Heavy-chain mutations in an antibody Fv against a STAS domain protein

The target is a STAS domain-containing protein from Rhizobiaceae.

Target sequence: MTVSVVDNSIRLTGPCGVEEVETLVGYMDLHPDLYIDLSAATTIHTALWQAMMVFRPSIRGTPASSSISDKVFAELTANLGESR

Starting Fv, numbered sequentially along each chain: VH: EVQLVESGGGLVQPGGSLRLSCAASGFRFKFYTMNWVRQAPGKGLEWVGEIKPFYKGGTTHYAESVKGRFTISRDDSKNSLYLQMNSLKTEDTAVYYCARMYMTGSDGGVHGEGLDPWGQGTTVTVSS VL: DIVMTQTPLSLSVTPGQPASISCKSSQSLVDSYGTNDLNWVLQKPGQSPQRLIYEASNRASGVPDRFSGSGSGTDFTLKISRVEAEDVGVYYCMQIYGLITFGQGTKLEIK

Here is the predicted structure of the unmutated complex.
Amino acid sequence: MTVSVVDNSIRLTGPCGVEEVETLVGYMDLHPDLYIDLSAATTIHTALWQAMMVFRPSIRGTPASSSISDKVFAELTANLGESR
Amino acid sequence: EVQLVESGGGLVQPGGSLRLSCAASGFRFKFYTMNWVRQAPGKGLEWVGEIKPFYKGGTTHYAESVKGRFTISRDDSKNSLYLQMNSLKTEDTAVYYCARMYMTGSDGGVHGEGLDPWGQGTTVTVSS
Amino acid sequence: DIVMTQTPLSLSVTPGQPASISCKSSQSLVDSYGTNDLNWVLQKPGQSPQRLIYEASNRASGVPDRFSGSGSGTDFTLKISRVEAEDVGVYYCMQIYGLITFGQGTKLEIK
């Protein structure tokens, strides 16, 4: 399990696959005031990014992955927050 | 507040058809597995079927008692869940509930799945 | 299908006294994470069902601490340490290891 609540954050750790979507969505629904900590994540499945784009939580940190899709989604998520 | 509201119940003759709806609000409907559960008068709960969210292919599964006769669908743009019931039998008489599969994972990778919330139910009566 | 068997099917309890409900599954409910995929659900008179216990032993939000769940594998127990009037209703065990199935229900009444 790579999605957890630690202190005041929802932390994504290591590779986060599609199987983590329910957990992430559940935590964001239950704890709308917690930020997402991506600093320990490596890769993040597209569906997790889509969930974050819909929920628009506060996001801190960046994943260690250099994958092109993760970089594109991180930029899209940041731009959606700015256009608020 | 998280809410599910069923509608479309009524009286129908054996062999008839009926379509139930479940309107969702207060949560991001498209990310959740949704379920139908029914309860015949004076009887216990019986699972009817499920439909998975878009990232799991929208796959459906059904209880053997309804397979081939009932079809579950969803419209994520309308936050709505549907149950199409065909070839109805008197045994299908029940209150029909929709319910969300809710998961509150735990630290260390443990998943806490369950049905939460449930709607108020809509009554289907299959009688001559 | 996984068969869930509850005992007893009916309980009549004096207020303030404990109650205990057993649920047995036809196969182990321990998933690949080591978690028991067993829920307890309560249906109060005239109401929709509501989640009471998840993962065999964790109380859902808002559930009083007089409710406790225990057990693992195939044998599970729900206990109410001191029954109150608002606890009246039908209690179901529900497994989510496979396609969902319920026990027959246990009706709790106040004497």

All structures and binding effects described here are computed, and none has been measured.

Would heavy-chain G105A, in CDR-H3, be a step backward for this binder?

Result: Yes, predicted binding worsens greatly. The backbone of Gly105 hydrogen-bonds to target Tyr27, whereas the mutant cannot be placed reliably on the target. In this parent, the loop may have trouble accommodating an extra methyl group.

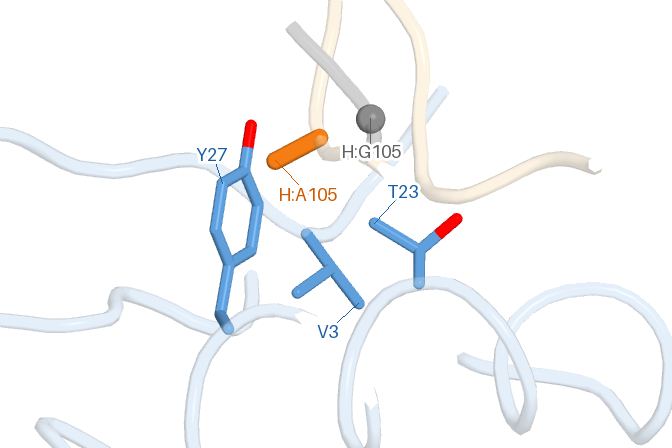
Heavy-chain G105A overlaid on the parent's pose, with the old residue gray, the new one orange, and target Val3, Thr23 and Tyr27 blue. In every panel, a dashed line is a polar contact in that particular model; the text follows the consensus of the predictions, so the two can differ.

Does heavy-chain T104W, one position earlier, reduce binding to the target?

Result: Yes, it is predicted to reduce it sharply. Thr104 has no consistent contact with the target, and the mutant has no dependable binding mode. No lost Thr104 contact explains this, though a bulky indole might distort the loop.

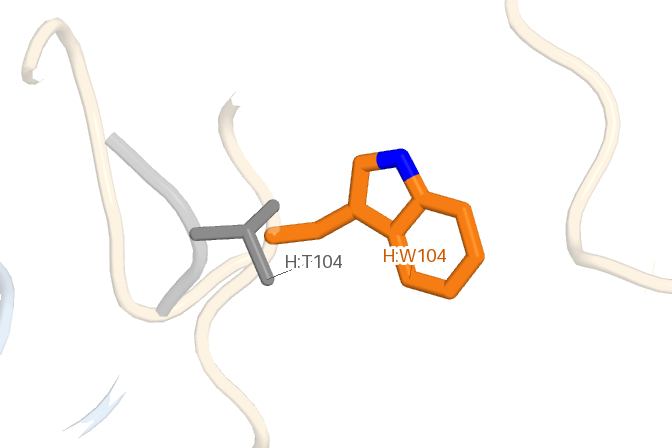
Heavy-chain T104W, with no target residue near enough to draw.

Imagine a mutant that differs from the parent only by heavy-chain Y102Q. How would its affinity compare?

Result: Lower predicted affinity. Tyr102, in CDR-H3, only grazes target Gly26 and Leu30, yet with glutamine the placement of the Fv becomes uncertain. The ring may support the loop in a way that a flexible amide cannot.

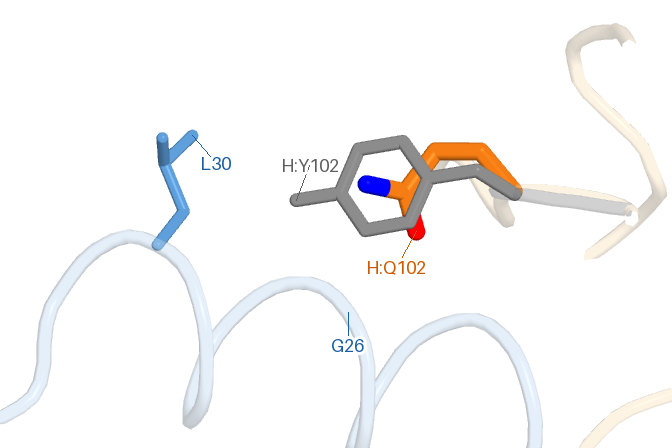
Heavy-chain Y102Q overlaid on the parent's pose, beside target Gly26 and Leu30.

Which tag fits heavy-chain M103F, also in CDR-H3: better, worse or tie?

Result: Better, by prediction. Met103 rests against target Glu22, while Phe103 also covers Val25 and Gly26 on the same helix. Glycine leaves the helix surface open, which probably suits a flat ring.

Elsewhere in the heavy chain, Phe54 gains contact with target Ala47, Val110 meets target Glu22, and the Asp107 backbone hydrogen-bonds to target Tyr27, although Tyr55 loses target Val18. The M103F mutant becomes the parent.

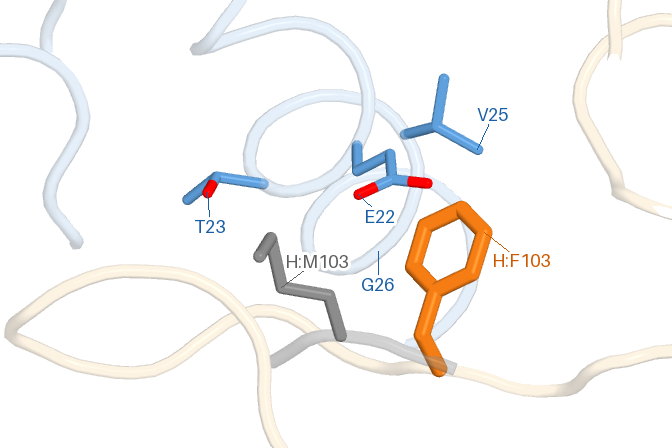
Heavy-chain M103F with target Glu22, Thr23, Val25 and Gly26.

Relative to this parent, would heavy-chain G109R be expected to raise or lower binding?

Result: Lower it, most likely. The backbone of Gly109, in CDR-H3, hydrogen-bonds to target Thr23. Arg109 loses that bond and merely brushes target Tyr27, suggesting that glycine lets the loop approach the helix closely.

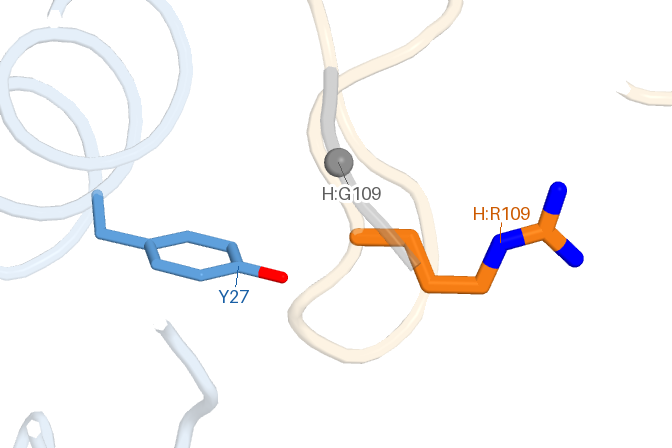
Heavy-chain G109R near target Tyr27, with the parent overlaid on the mutant's pose.

Is heavy-chain F103Y deleterious to binding?

Result: Yes, it is predicted to be deleterious. Tyr103 keeps target Glu22 but loses Val25 and Gly26, and the Fv shifts. The contacts that heavy-chain Phe54, Asp107 and Val110 gained with Phe103 disappear, and new ones from heavy-chain Tyr55 and His111 do not compensate. The added hydroxyl probably fits poorly against this largely nonpolar patch.

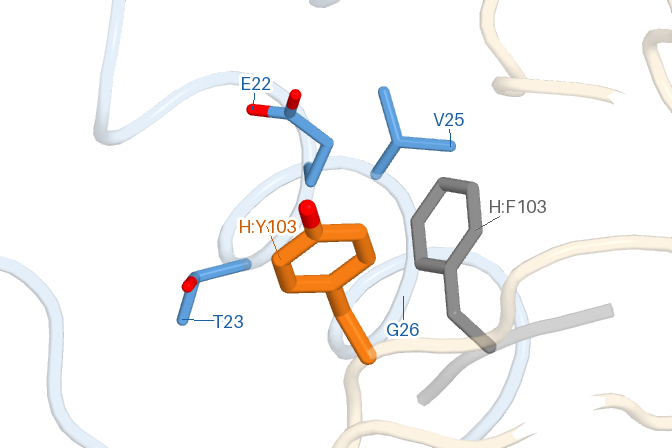
Heavy-chain F103Y with target Glu22, Thr23, Val25 and Gly26.

Would heavy-chain Y32H, in CDR-H1, set this binder back?

Result: Yes, modelled binding worsens. In the parent, Tyr32 lightly touches target Val25 and Asp29. His32 makes no lasting contact, perhaps because its smaller ring falls short of the helix.

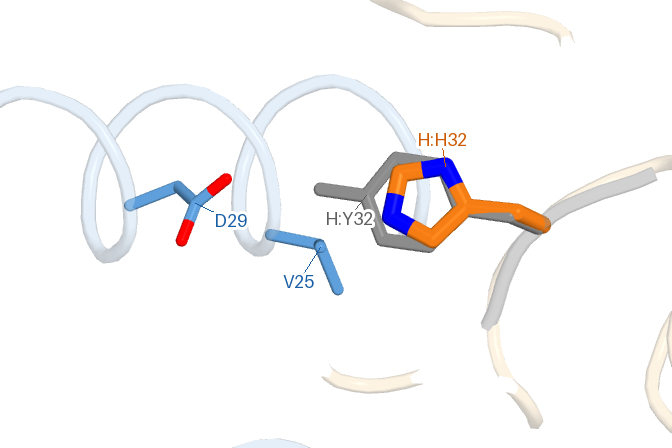
Heavy-chain Y32H with target Val25 and Asp29.

Does heavy-chain Y32V reduce binding?

Result: Yes, the predicted reduction is large. With valine replacing the ring that skims target Val25 and Asp29, no reliable complex emerges. Given the milder loss with histidine, a ring here may help shape the binding site despite its light contacts.

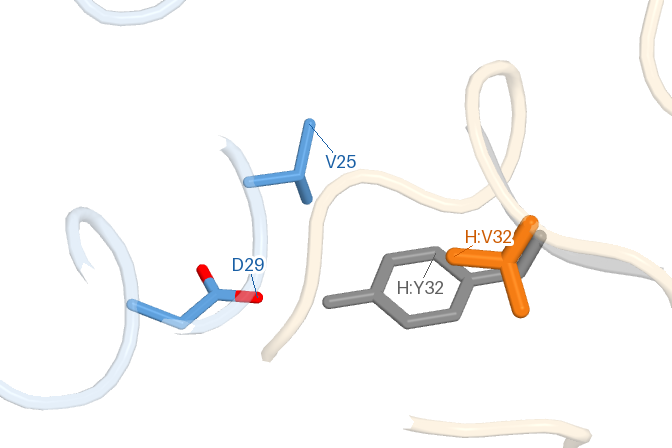
Heavy-chain Y32V with target Val25 and Asp29.

Suppose the parent receives only heavy-chain F31G. How would its affinity compare?

Result: Far lower predicted affinity. Phe31, in CDR-H1, nestles among target Val25, Ala51, Val54 and Phe55, a hydrophobic patch spanning two helices. Glycine has no side chain to fill that space, and the mutant finds no convincing position, as expected if an anchor has been removed.

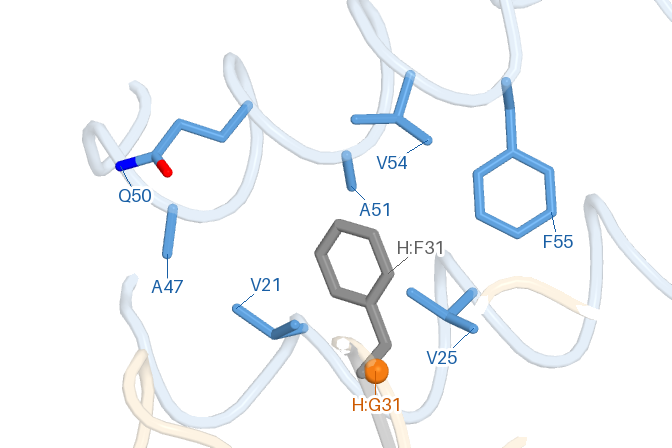
Heavy-chain F31G overlaid on the parent's pose, with target Val21, Val25, Ala47, Gln50, Ala51, Val54 and Phe55.

Is heavy-chain F31V better, worse or a tie?

Result: Much worse, as computed. Again the Fv cannot be positioned with confidence. Valine is hydrophobic but probably too short to bridge target Val25 and Phe55 as the ring does, so size and shape appear to matter too.

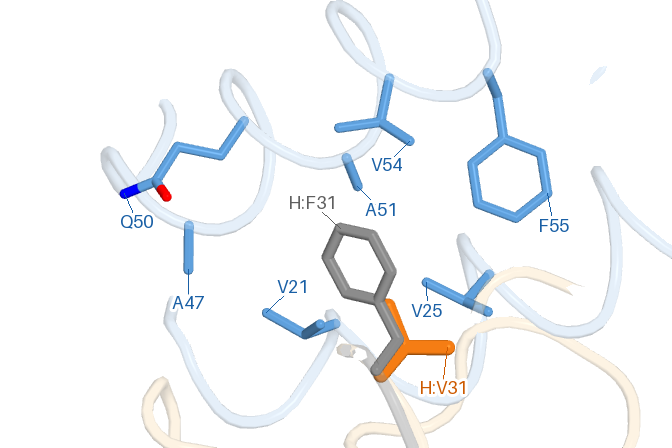
Heavy-chain F31V overlaid on the parent's pose, with target Val21, Val25, Ala47, Gln50, Ala51, Val54 and Phe55.

Would heavy-chain F54Y, in CDR-H2, be expected to raise or lower binding?

Result: Lower it, most likely. Phe54 lies against target Ala47 and Gln50, and tyrosine exchanges that packing for a hydrogen bond to Gln50. Heavy-chain Arg28 and Tyr55 gain contacts, but heavy-chain Phe103 loses target Val25 and heavy-chain Val110 loses target Glu22. A hydrogen bond that competes with water may not repay the lost packing.

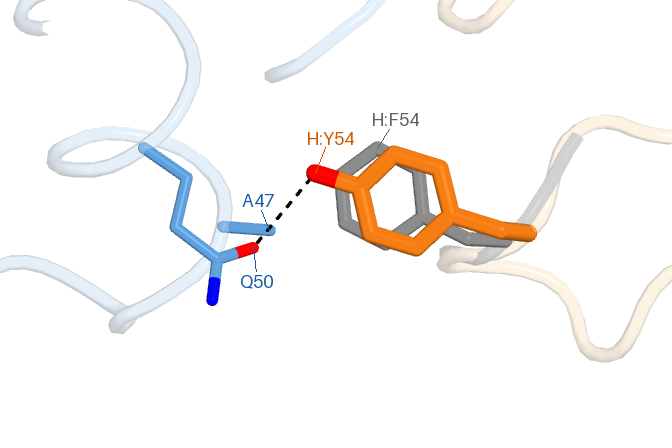
Heavy-chain F54Y with target Ala47 and Gln50.

Is the neighbouring mutation, heavy-chain Y55F, deleterious to binding?

Result: Yes, deleterious in the prediction. Tyr55 contacts target Val21 and Glu22, and phenylalanine adds Val18 and Ala47. However, the Fv shifts: heavy-chain Phe103 trades target Val25 for Thr23, while heavy-chain Phe54 and Val110 lose target Ala47 and Glu22, respectively. The hydroxyl may help maintain an orientation that suits the other residues.

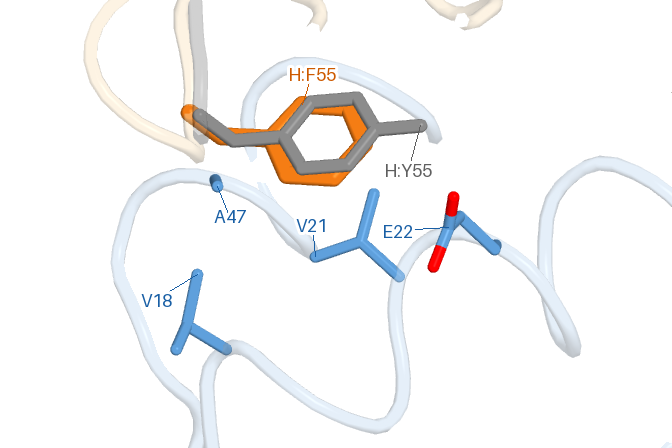
Heavy-chain Y55F with target Val18, Val21, Glu22 and Ala47.

Would heavy-chain G109Y be a step backward?

Result: Yes, predicted binding worsens greatly. Tyrosine replaces the glycine whose backbone bonds to target Thr23, and the binding mode becomes uncertain. Since arginine also loses here, the loop probably needs glycine's small size or backbone freedom.

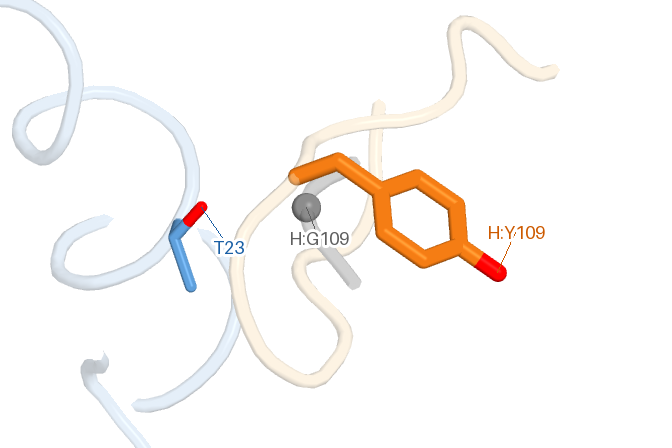
Heavy-chain G109Y with target Thr23.

Does heavy-chain K30M, in CDR-H1, reduce binding?

Result: No, it increases predicted binding. Lys30 skims target Gln50 and Val54, and Met30 skims only Val54, so the contacts do not explain the gain. Removing a charge beside a hydrophobic patch may help. The parent now carries K30M+M103F.

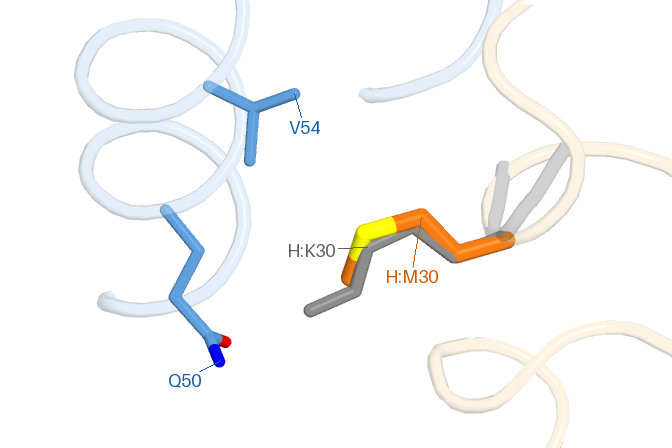
Heavy-chain K30M with target Gln50 and Val54.

Imagine adding only heavy-chain G105A to this parent. How would its affinity compare?

Result: Higher predicted affinity. Here Gly105 makes only glancing contact with target Thr23, Gly26, Tyr27 and Leu30. Ala105 sits firmly against Thr23, Gly26 and Tyr27, and heavy-chain Tyr55 gains a hydrogen bond to target Glu22.

The same mutation is strongly disfavoured in the starting Fv. Nearby Phe103 may seat the loop so that the methyl group fills a gap, but no mutant separates its influence from that of Met30. G105A is carried forward.

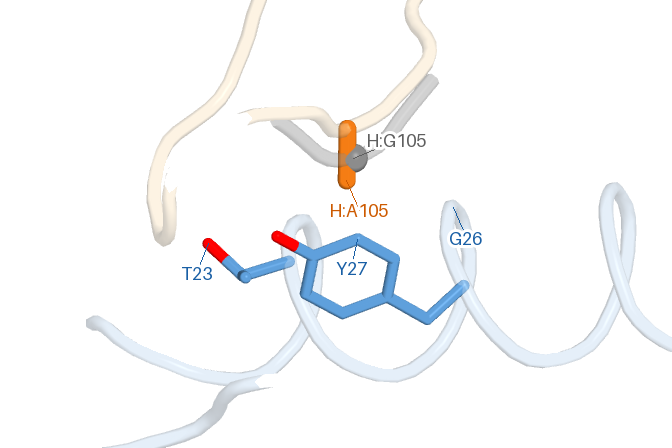
Heavy-chain G105A with target Thr23, Gly26 and Tyr27.

Which tag fits heavy-chain R28H, in CDR-H1: better, worse or tie?

Result: A predicted tie. Both side chains lean on target Val54 and Phe55, suggesting that covering this surface matters more than a full positive charge. The backbone bond to target Tyr27 passes from heavy-chain Gly108 to Ser106, and heavy-chain Tyr55 loses its bond to target Glu22. The parent keeps Arg28.

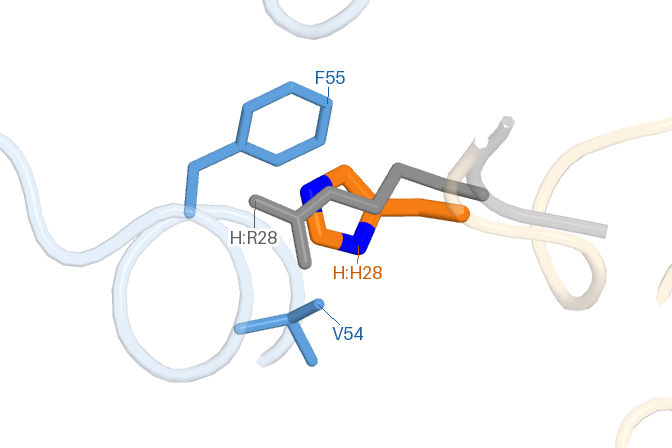
Heavy-chain R28H with target Val54 and Phe55.

Relative to the parent, would heavy-chain S106V be expected to raise or lower binding?

Result: Neither; predicted binding is about the same. Serine and valine both just reach target Tyr27, so this CDR-H3 side chain probably contributes little. Ser106 stays.

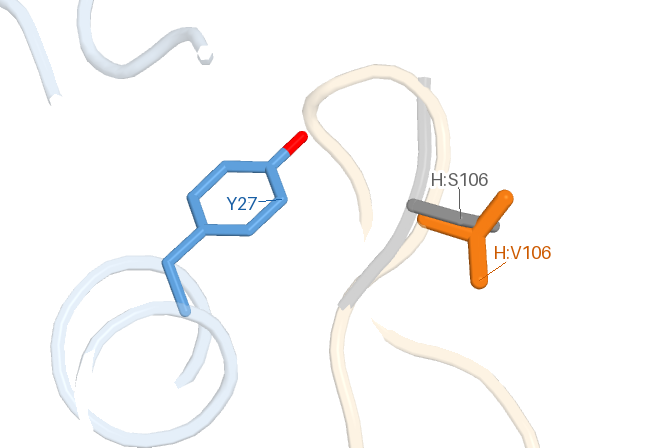
Heavy-chain S106V with target Tyr27.

Is heavy-chain S106T deleterious to binding?

Result: No, it is predicted to be neutral. The Thr106 backbone gains a hydrogen bond to target Tyr27 as heavy-chain Gly108 loses its own, which looks like an even exchange. The parent is unchanged.

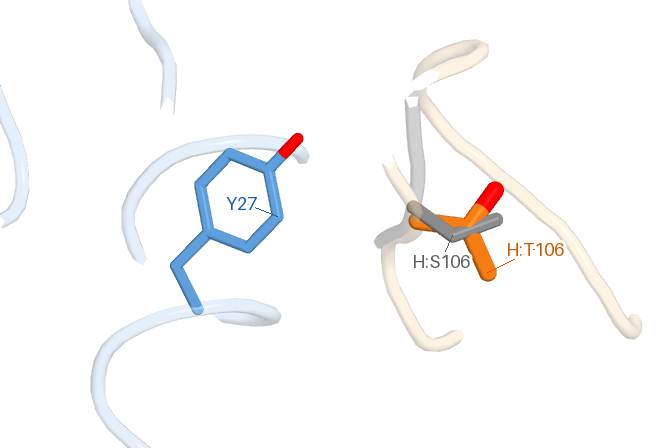
Heavy-chain S106T with target Tyr27.

The best design overall carries heavy-chain K30M+M103F+G105A. Its interface is modelled with confidence, and its predicted binding is far better than that of the starting Fv.

Final sequence: VH: EVQLVESGGGLVQPGGSLRLSCAASGFRFMFYTMNWVRQAPGKGLEWVGEIKPFYKGGTTHYAESVKGRFTISRDDSKNSLYLQMNSLKTEDTAVYYCARMYFTASDGGVHGEGLDPWGQGTTVTVSS VL: DIVMTQTPLSLSVTPGQPASISCKSSQSLVDSYGTNDLNWVLQKPGQSPQRLIYEASNRASGVPDRFSGSGSGTDFTLKISRVEAEDVGVYYCMQIYGLITFGQGTKLEIK

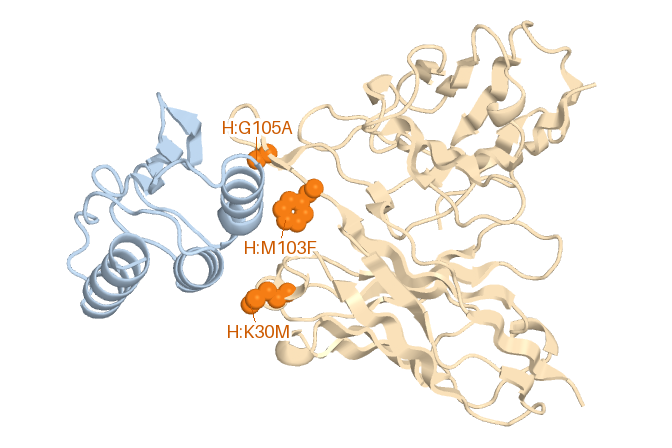
The final complex, with the target pale blue, the Fv pale orange and the side chains that differ from the start as orange spheres.

The predictions favour a binder whose heavy-chain loops cover the target's helices with aromatic rings. Heavy-chain Phe31 fills the patch formed by target Val25, Ala51, Val54 and Phe55. Heavy-chain Phe54 covers target Ala47 and Gln50, and heavy-chain Phe103 lies over target Glu22 and Val25. Tyrosine is preferred to the alternatives tried at heavy-chain positions 32, 55 and 102. Target Glu22 also takes a hydrogen bond from heavy-chain Tyr55, a salt bridge from Lys56 and packing from Val110. Heavy-chain Glu113 puts a like charge nearby, with an untested effect.

Around target Thr23 and Tyr27, the predictions favour a close-fitting CDR-H3, with glycine at 109, alanine at 105 once Met30 and Phe103 are present, and backbone hydrogen bonds from Asp107 and Gly108. Elsewhere in the heavy chain, methionine is preferred to lysine at 30, while 28 and 106 tolerate the substitutions tried. The heavy-chain changes predicted to be worth avoiding are smaller side chains at 31 or 32, glutamine at 102, added bulk at 104 or 109, a hydroxyl on the ring at 54 or 103, and loss of the hydroxyl at 55.